Target (an HPt domain-containing protein from Paenibacillus): MSMSQADKEKRMKEIVAKTKRLFLQDADRRAAELNERIASWRSRLPGHDAETANGLGDGLYRFAHTLKGVALTVGCDRLHRLSEAADSYSIQHLDAWTEDSLLQMISYIEELFTGLRGELQAEGLI

Starting binder (a 119-residue nanobody, numbered sequentially rather than by an antibody scheme): QVQLQESGGGLVQAGGSLRLSCAASGTILSDGYTGWYRQAPGKQREWVAGILPDGRTNYADFVKGRFTISRDNAKNTVFLQMNSLKPEDTAVYYCNRRDFSEDPASDPWGKGTQVTVSS

The two are predicted to dock like this:
């Protein structure tokens, strides 16, 4: 039995809504992992190891950059703007992170985490 | 098991065009988010374009107006039409299908397809 046009439209809306919720839950898991890395890095300050700073900074970049593309596409406008700000800042510092630039990046990322929490609350996922 | 195969790359002069394909097996591309990404030597992998199940698309600023993502559901294939290519577009291009239901560290990536744009 073929689905009616109304049934097809309802199913497509459900798939898109599910995609958005799964994206937000995946982002939340990644945010939790990054938050632990941030806390670990802060606990070792003053941190002088450039390789460790670059590893965290590049990880924060990848998080923001990945969120930027998907957030806009799924219609999370505030999350997109926050991720764009972090992404734009991080591009200037790839492979050259300092303690000061990394602390500034973390500030952008923490605002992004706040935006993500807001989206999760709006979707009833927390 | 999900498998993705990128193809359509090659060497092209600046201003030229290429069409990349991402054929999938083990998943239905129209049921989730599919993205194109690229990685130039010595640089981080970066997002290029994405397509949702309902056909909505979006693009990175550096490719807007030049690249178009599309999907053929019957072929279970996503495409990237690349026009007005610049040397800066030289990279390995990857597609990735995200259903976000599994650990992202285990999400499959294809081997990619090389795009080289000569000046």
């Amino acid at each position: 039995m073929s689905m009616s046009q109304a049934d097809k439209e309802k199913r497509m809306k459900e798939i898109v809504a599910k995609t958005k919720r799964l994206f937000l839950q995946d982002a939340d898991r990644r945010a939790a992992e990054l938050n632990e890395r941030i806390a670990s890095w802060r606990s070792r300050l003053p941190g002088h190891d450039a390789e460790t700073a670059n590893g965290l900074g590049d990880g924060l970049y990848r998080f923001a950059h990945t969120l930027k593309g998907v957030a806009l596409t799924v219609g999370c406008d505030r999350l997109h703007r926050l991720s764009e700000a972090a992404d734009s800042y991080s591009i200037q510092h790839l492979d050259a992170w300092t303690e000061d630039s990394l602390l500034q990046m973390i500030s952008y990322i923490e605002e992004l985490f706040t935006g993500l929490r807001g989206e999760l609350q709006a979707e009833g996922l927390i | 098991q999900v498998q993705l195969q990128e193809s359509g790359g090659g060497l092209v002069q600046a201003g030229g065009s290429l069409r990349l394909s991402c054929a999938a097996s083990g998943t239905i591309l129209s049921d989730g988010y599919t993205g194109w990404y690229r990685q130039a030597p010595g640089k981080q992998r970066e997002w290029v374009a994405g397509i949702l199940p309902d056909g909505r698309t979006n693009y990175a600023d550096f490719v807007k107006g030049r690249f178009t993502i599309s999907r053929d559901n019957a072929k279970n294939t996503v495409f990237l039409q690349m026009n007005s290519l610049k040397p800066e577009d030289t990279a390995v291009y990857y597609c990735n299908r995200r259903d976000f239901s599994e650990d992202p560290a285990s999400d499959p990536w294809g081997k990619g397809t090389q795009v080289t744009v000569s000046s």

The site lay on the target's helices, spanning stretches from M12 to R29 and from Y61 to V74. In the starting complex, binder Y33 and L52 rested on the target patch formed by V70, T73 and V74. Binder P53 and D54 met target M12, I15 and V16, while binder F100 lay against target L22, F23 and D26. All structures and binding effects described here were computed, and none were measured. Each variant was built from the reference, the best design up to that point, and compared with it.

## Variant 1: D31E

With D31E in place, the binder was predicted to bind more tightly. This CDR1 side chain grew longer and kept its charge, but only grazed target I15 and T19 both before and after. Elsewhere, binder E102 came to rest against target R30, while binder R98 lost both a salt bridge with target D26 and an unfavorable proximity to the like-charged R30. Any benefit was therefore probably indirect. D31E was carried forward.

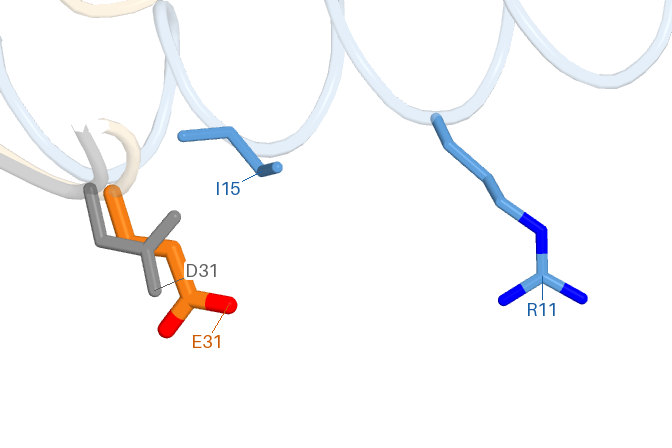
D31E near target R11 and I15, with the old side chain in gray, the new one in orange and target residues in blue. These views use one predicted model apiece and draw its polar contacts as dashes; the discussion ignores those that don't recur across predictions.

## Variant 2: L52F

The L52F variant was predicted to perform far worse than the reference. In CDR2, leucine had packed against target T73 and V74, whereas phenylalanine yielded no reliable complex. A rigid ring may have been too bulky for these short, branched side chains. L52 was kept.

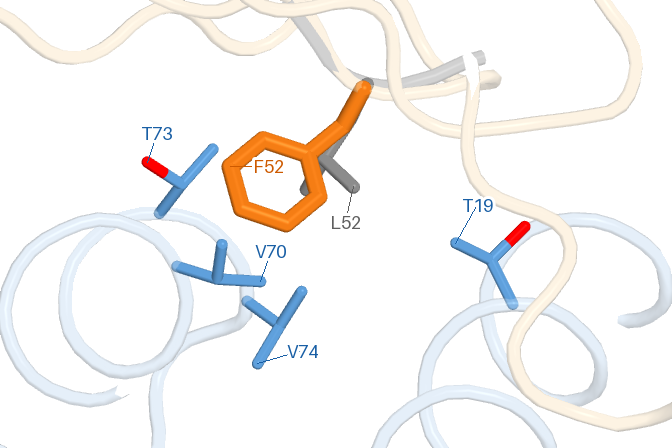
L52F laid onto the reference pose, with target T19, V70, T73 and V74.

## Variant 3: S30D

For S30D, predicted binding improved relative to the reference. Serine and aspartate alike only brushed target I15 from CDR1, but the pose shifted. Binder R56 and N58 gained hydrogen bonds to the backbone of target T73 and G69, respectively, and binder D61 formed a salt bridge with target K68. Packing was lost between binder Q44 and target Y61, and between binder N58 and target L72 and T73. The new polar interactions may have outweighed these losses. S30D joined the reference.

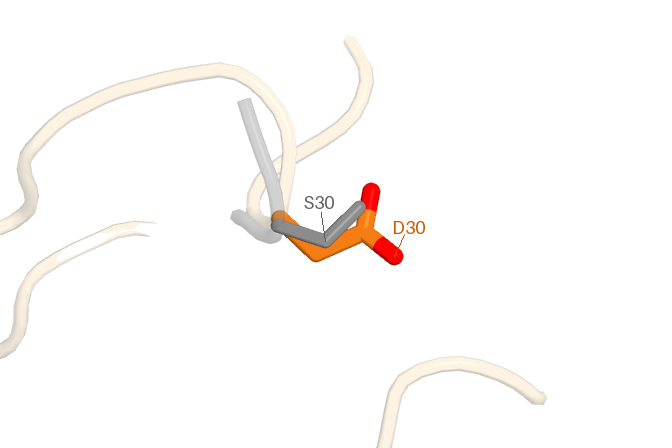
S30D, with no target residue close enough to be drawn.

## Variant 4: F100I

Applied to the reference, F100I strongly disfavored binding in the prediction. The CDR3 phenylalanine had lain between helices, touching target F23, D26, A27, R30, F63, T66 and L67. With isoleucine, the binder could not be placed with confidence. A shorter, branched side chain presumably could not replace the ring's broad, flat surface, and F100 was retained.

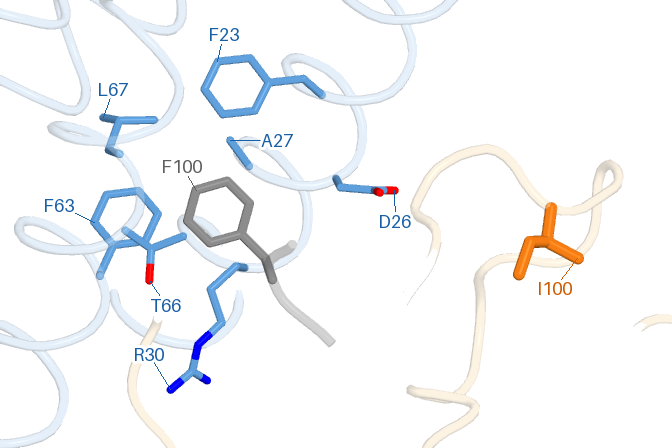
F100I laid onto the reference pose, with target F23, D26, A27, R30, F63, T66 and L67.

## Variant 5: D99Y

As far as predicted binding went, D99Y was about neutral. The CDR3 aspartate had touched target T66 and V70. Tyrosine kept V70, exchanged T66 for F23 and D26, and hydrogen-bonded to D26 through its backbone, as binder F100 now also did. These additions did not translate into a better design, for reasons the contacts left unclear. The mutation was not carried forward.

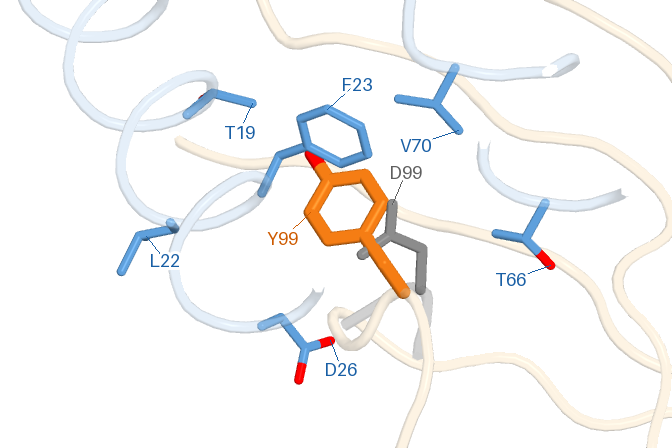
D99Y with target T19, L22, F23, D26, T66 and V70.

## Variant 6: Y33W

The verdict on Y33W was greatly reduced predicted binding. The CDR1 tyrosine had rested on target V70, and tryptophan left no dependable binding arrangement. Although both are aromatic, the larger indole may not have fitted the available space. Y33 stayed.

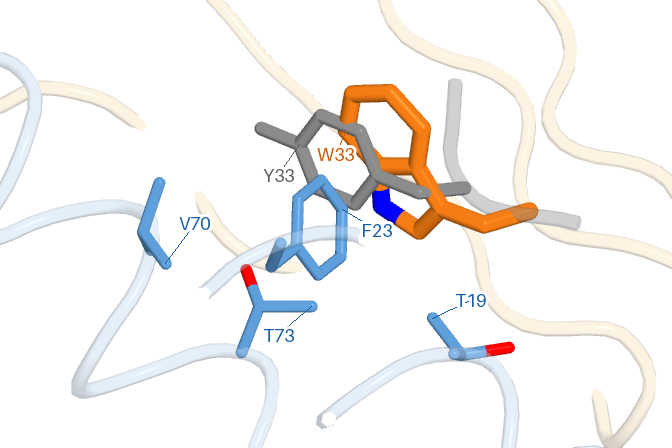
Y33W beside target T19, F23, V70 and T73.

## Variant 7: R56N and N58R

With R56N and N58R in place, the binder was predicted to bind much more tightly. Both CDR2 positions gave up their hydrogen bonds to the target backbone. N56 made no persistent contact, whereas R58 packed against target L72 and T73, a role that suits arginine's long aliphatic stem.

The pose shifted as well. Binder Y33 gained target T73, binder Q44 regained target Y61, and the backbone hydrogen bond to target H65 passed from binder W47 to R45. Binder D61 lost its salt bridge, and binder F100 left target A27. Better packing around T73 may explain the gain, but neither mutation could be credited alone. Both were carried forward.

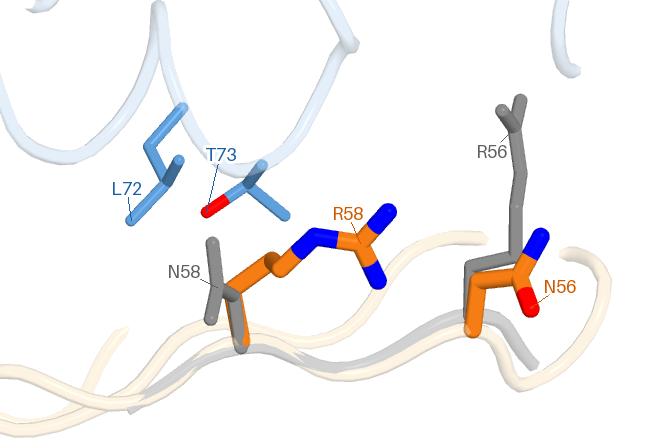
R56N and N58R with target L72 and T73, the earlier binder laid onto the new pose.

## Variant 8: Y33W and R58M

The variant combining Y33W and R58M was predicted to perform far worse than the reference. Binder Y33 had covered target V70 and T73, and binder R58 had covered target L72 and T73. No credible complex emerged after their replacement. Because Y33W had already been damaging alone, the effect of methionine remained unresolved. Neither mutation was kept.

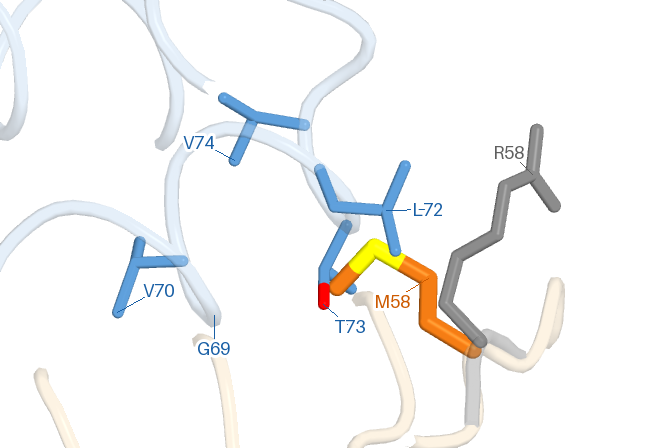
R58M laid onto the reference pose, with target G69, V70, L72, T73 and V74.

## Variant 9: F100A

For F100A, predicted binding weakened sharply. In the current pose, F100 packed against target L22, F23, D26 and V70, and its backbone hydrogen-bonded to target R29. Alanine gave no trustworthy pose, probably because a methyl group left this largely nonpolar surface uncovered. The reference was unchanged.

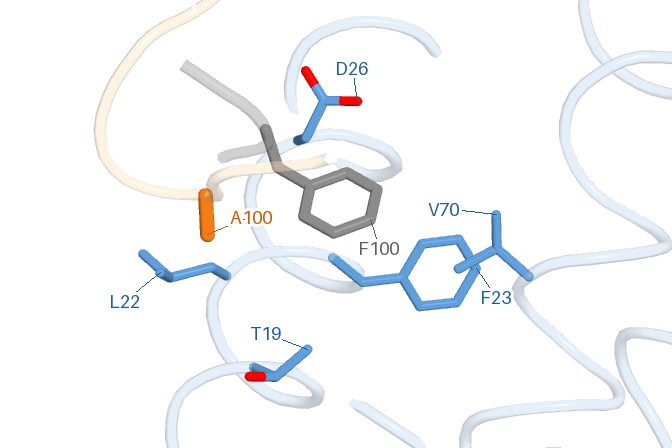
F100A laid onto the reference pose, with target T19, L22, F23, D26 and V70.

## Variant 10: F100L

Applied to the reference, F100L was predicted to disfavor binding strongly. Leucine restored much of the hydrophobic bulk that alanine lacked, yet again no reliable complex formed. The surface around target L22, F23 and V70 appeared to need the ring's shape as well as nonpolar character. F100 remained.

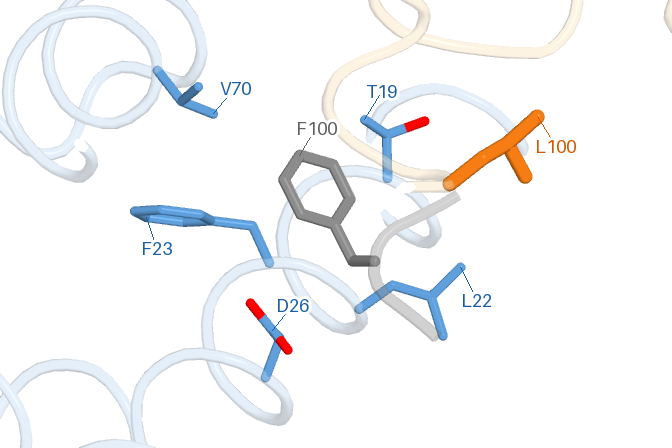
F100L laid onto the reference pose, with target T19, L22, F23, D26 and V70.

## Variant 11: D54F

In terms of predicted binding, D54F was highly detrimental. The CDR2 aspartate had packed against target M12 and V16. These nonpolar neighbors might seem to invite phenylalanine, but the variant could not be positioned confidently. The ring may have crowded the helix, or the loop may have relied on aspartate for its shape. D54 was kept.

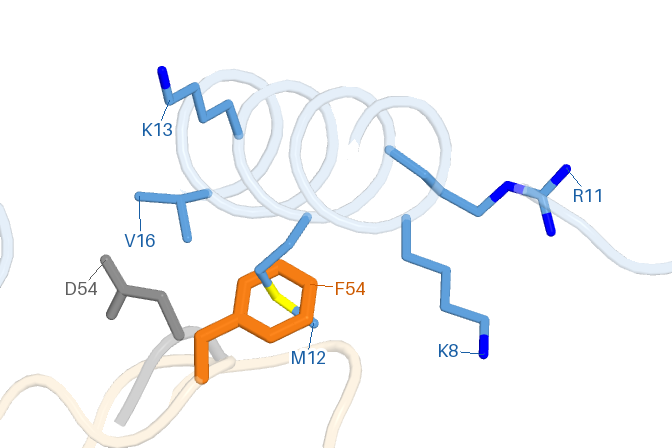
D54F laid onto the reference pose, with target K8, R11, M12, K13 and V16.

## Variant 12: E102Q

The verdict on E102Q was a large drop in predicted binding. The CDR3 glutamate had packed against target R29 and formed a salt bridge with it, whereas glutamine only skimmed target D26 and R29. Since the two side chains are similar in size, the negative charge was probably what mattered. E102 was retained.

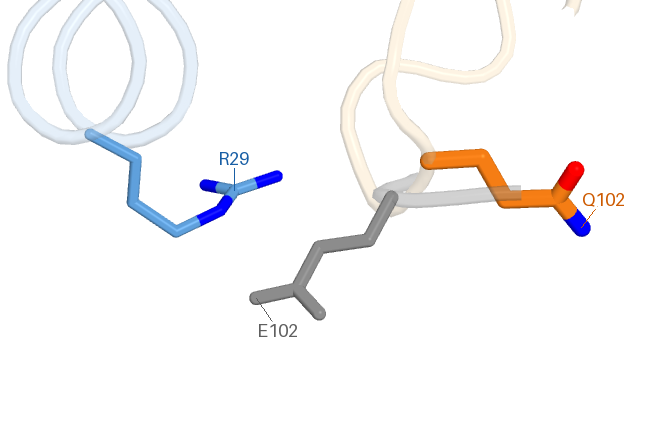
E102Q beside target R29.

## Variant 13: F100Y

With F100Y in place, the binder was predicted to bind much more loosely. Tyrosine still reached target L22 and V70, but lost F23, D26 and the backbone hydrogen bond to R29. Binder E102 also lost its packing and salt bridge with target R29. The added hydroxyl may have kept the ring from seating and displaced the loop, so an aromatic ring was apparently not sufficient. The mutation was discarded.

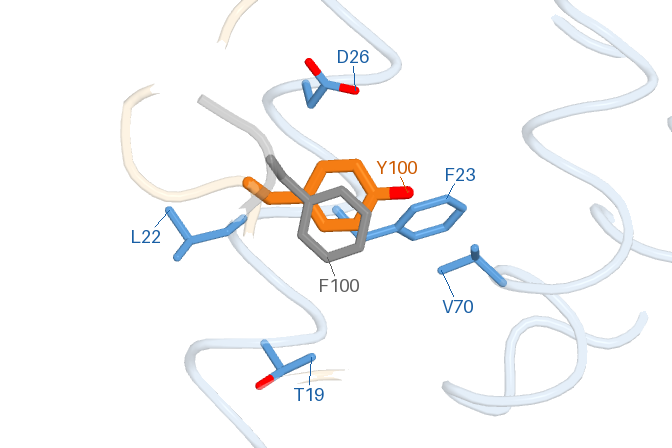
F100Y with target T19, L22, F23, D26 and V70.

## Variant 14: E31P

The E31P variant was predicted to perform far worse than the reference. Glutamate's light touch on target I15 and T19 disappeared, and other contacts rearranged. Binder P53 left target V16, binder F100 left target L22, and the backbone hydrogen bond to target H65 returned from binder R45 to W47. New packing of binder Q44 on target L94 and binder D99 on target T66 evidently did not compensate. Proline's constrained backbone may have distorted CDR1 and its neighboring loops. E31 stayed.

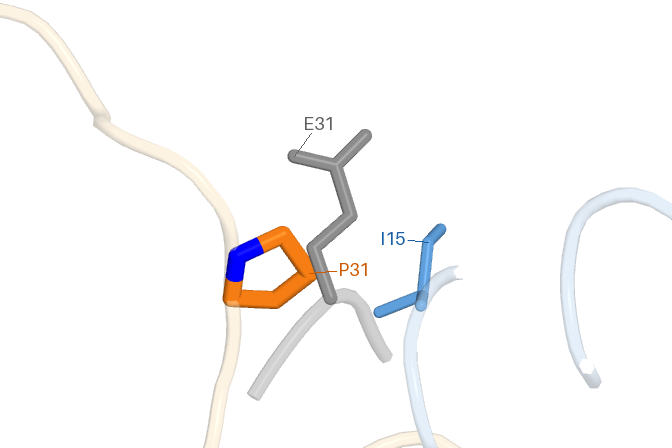
E31P near target I15.

## Variant 15: D54L and F100L

For D54L with F100L, predicted binding was greatly weakened. The mutations replaced the CDR2 residue facing target M12 and V16 and the CDR3 ring facing target L22, F23, D26 and V70, and no dependable pose resulted. F100L alone had done the same, so D54L offered no rescue but could not be judged separately. Neither was carried forward.

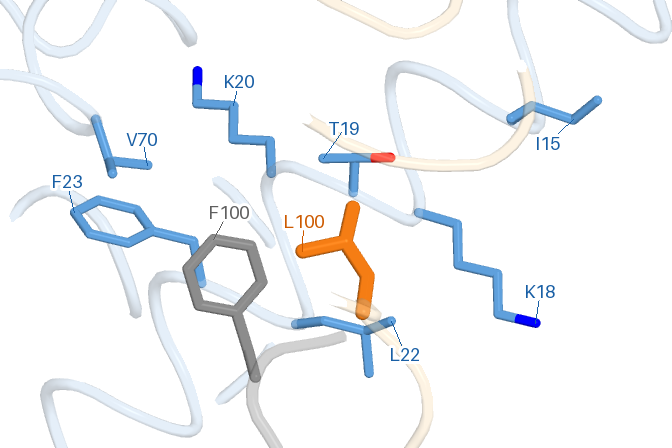
F100L laid onto the reference pose, with target I15, K18, T19, K20, L22, F23 and V70.

## Overall best design

Variant 7, carrying S30D, D31E, R56N and N58R, was the best design. It had a confidently modelled interface and was predicted to bind far better than the starting nanobody.

Final sequence: QVQLQESGGGLVQAGGSLRLSCAASGTILDEGYTGWYRQAPGKQREWVAGILPDGNTRYADFVKGRFTISRDNAKNTVFLQMNSLKPEDTAVYYCNRRDFSEDPASDPWGKGTQVTVSS

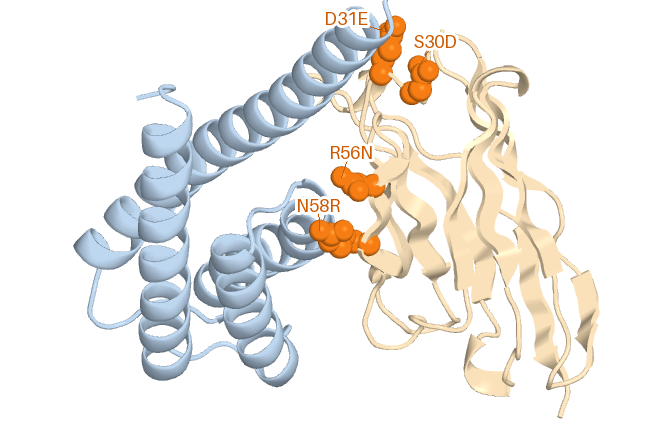
The final complex, with the target in pale blue, the binder in pale orange and side chains that differ from the start as orange spheres.

## What the predictions favored

The predictions favored phenylalanine at binder position 100, against target L22, F23, D26 and V70, and a negative charge at binder position 102, opposite target R29. Along target V70 to V74, they favored binder Y33 and L52, together with R58 as introduced alongside N56. Binder P53 and D54 covered target M12, I15 and V16, while framework Q44, R45 and W47 extended the interface across target Y61, H65, G69 and L72. Acidic residues at binder positions 30 and 31 helped, probably indirectly.

The changes to avoid were larger aromatics at binder positions 33, 52 and 54, proline at 31, loss of charge at 102, and aliphatic residues or tyrosine at 100. Overall, the predictions favored close shape matching and a well-placed salt bridge over added hydrophobic bulk.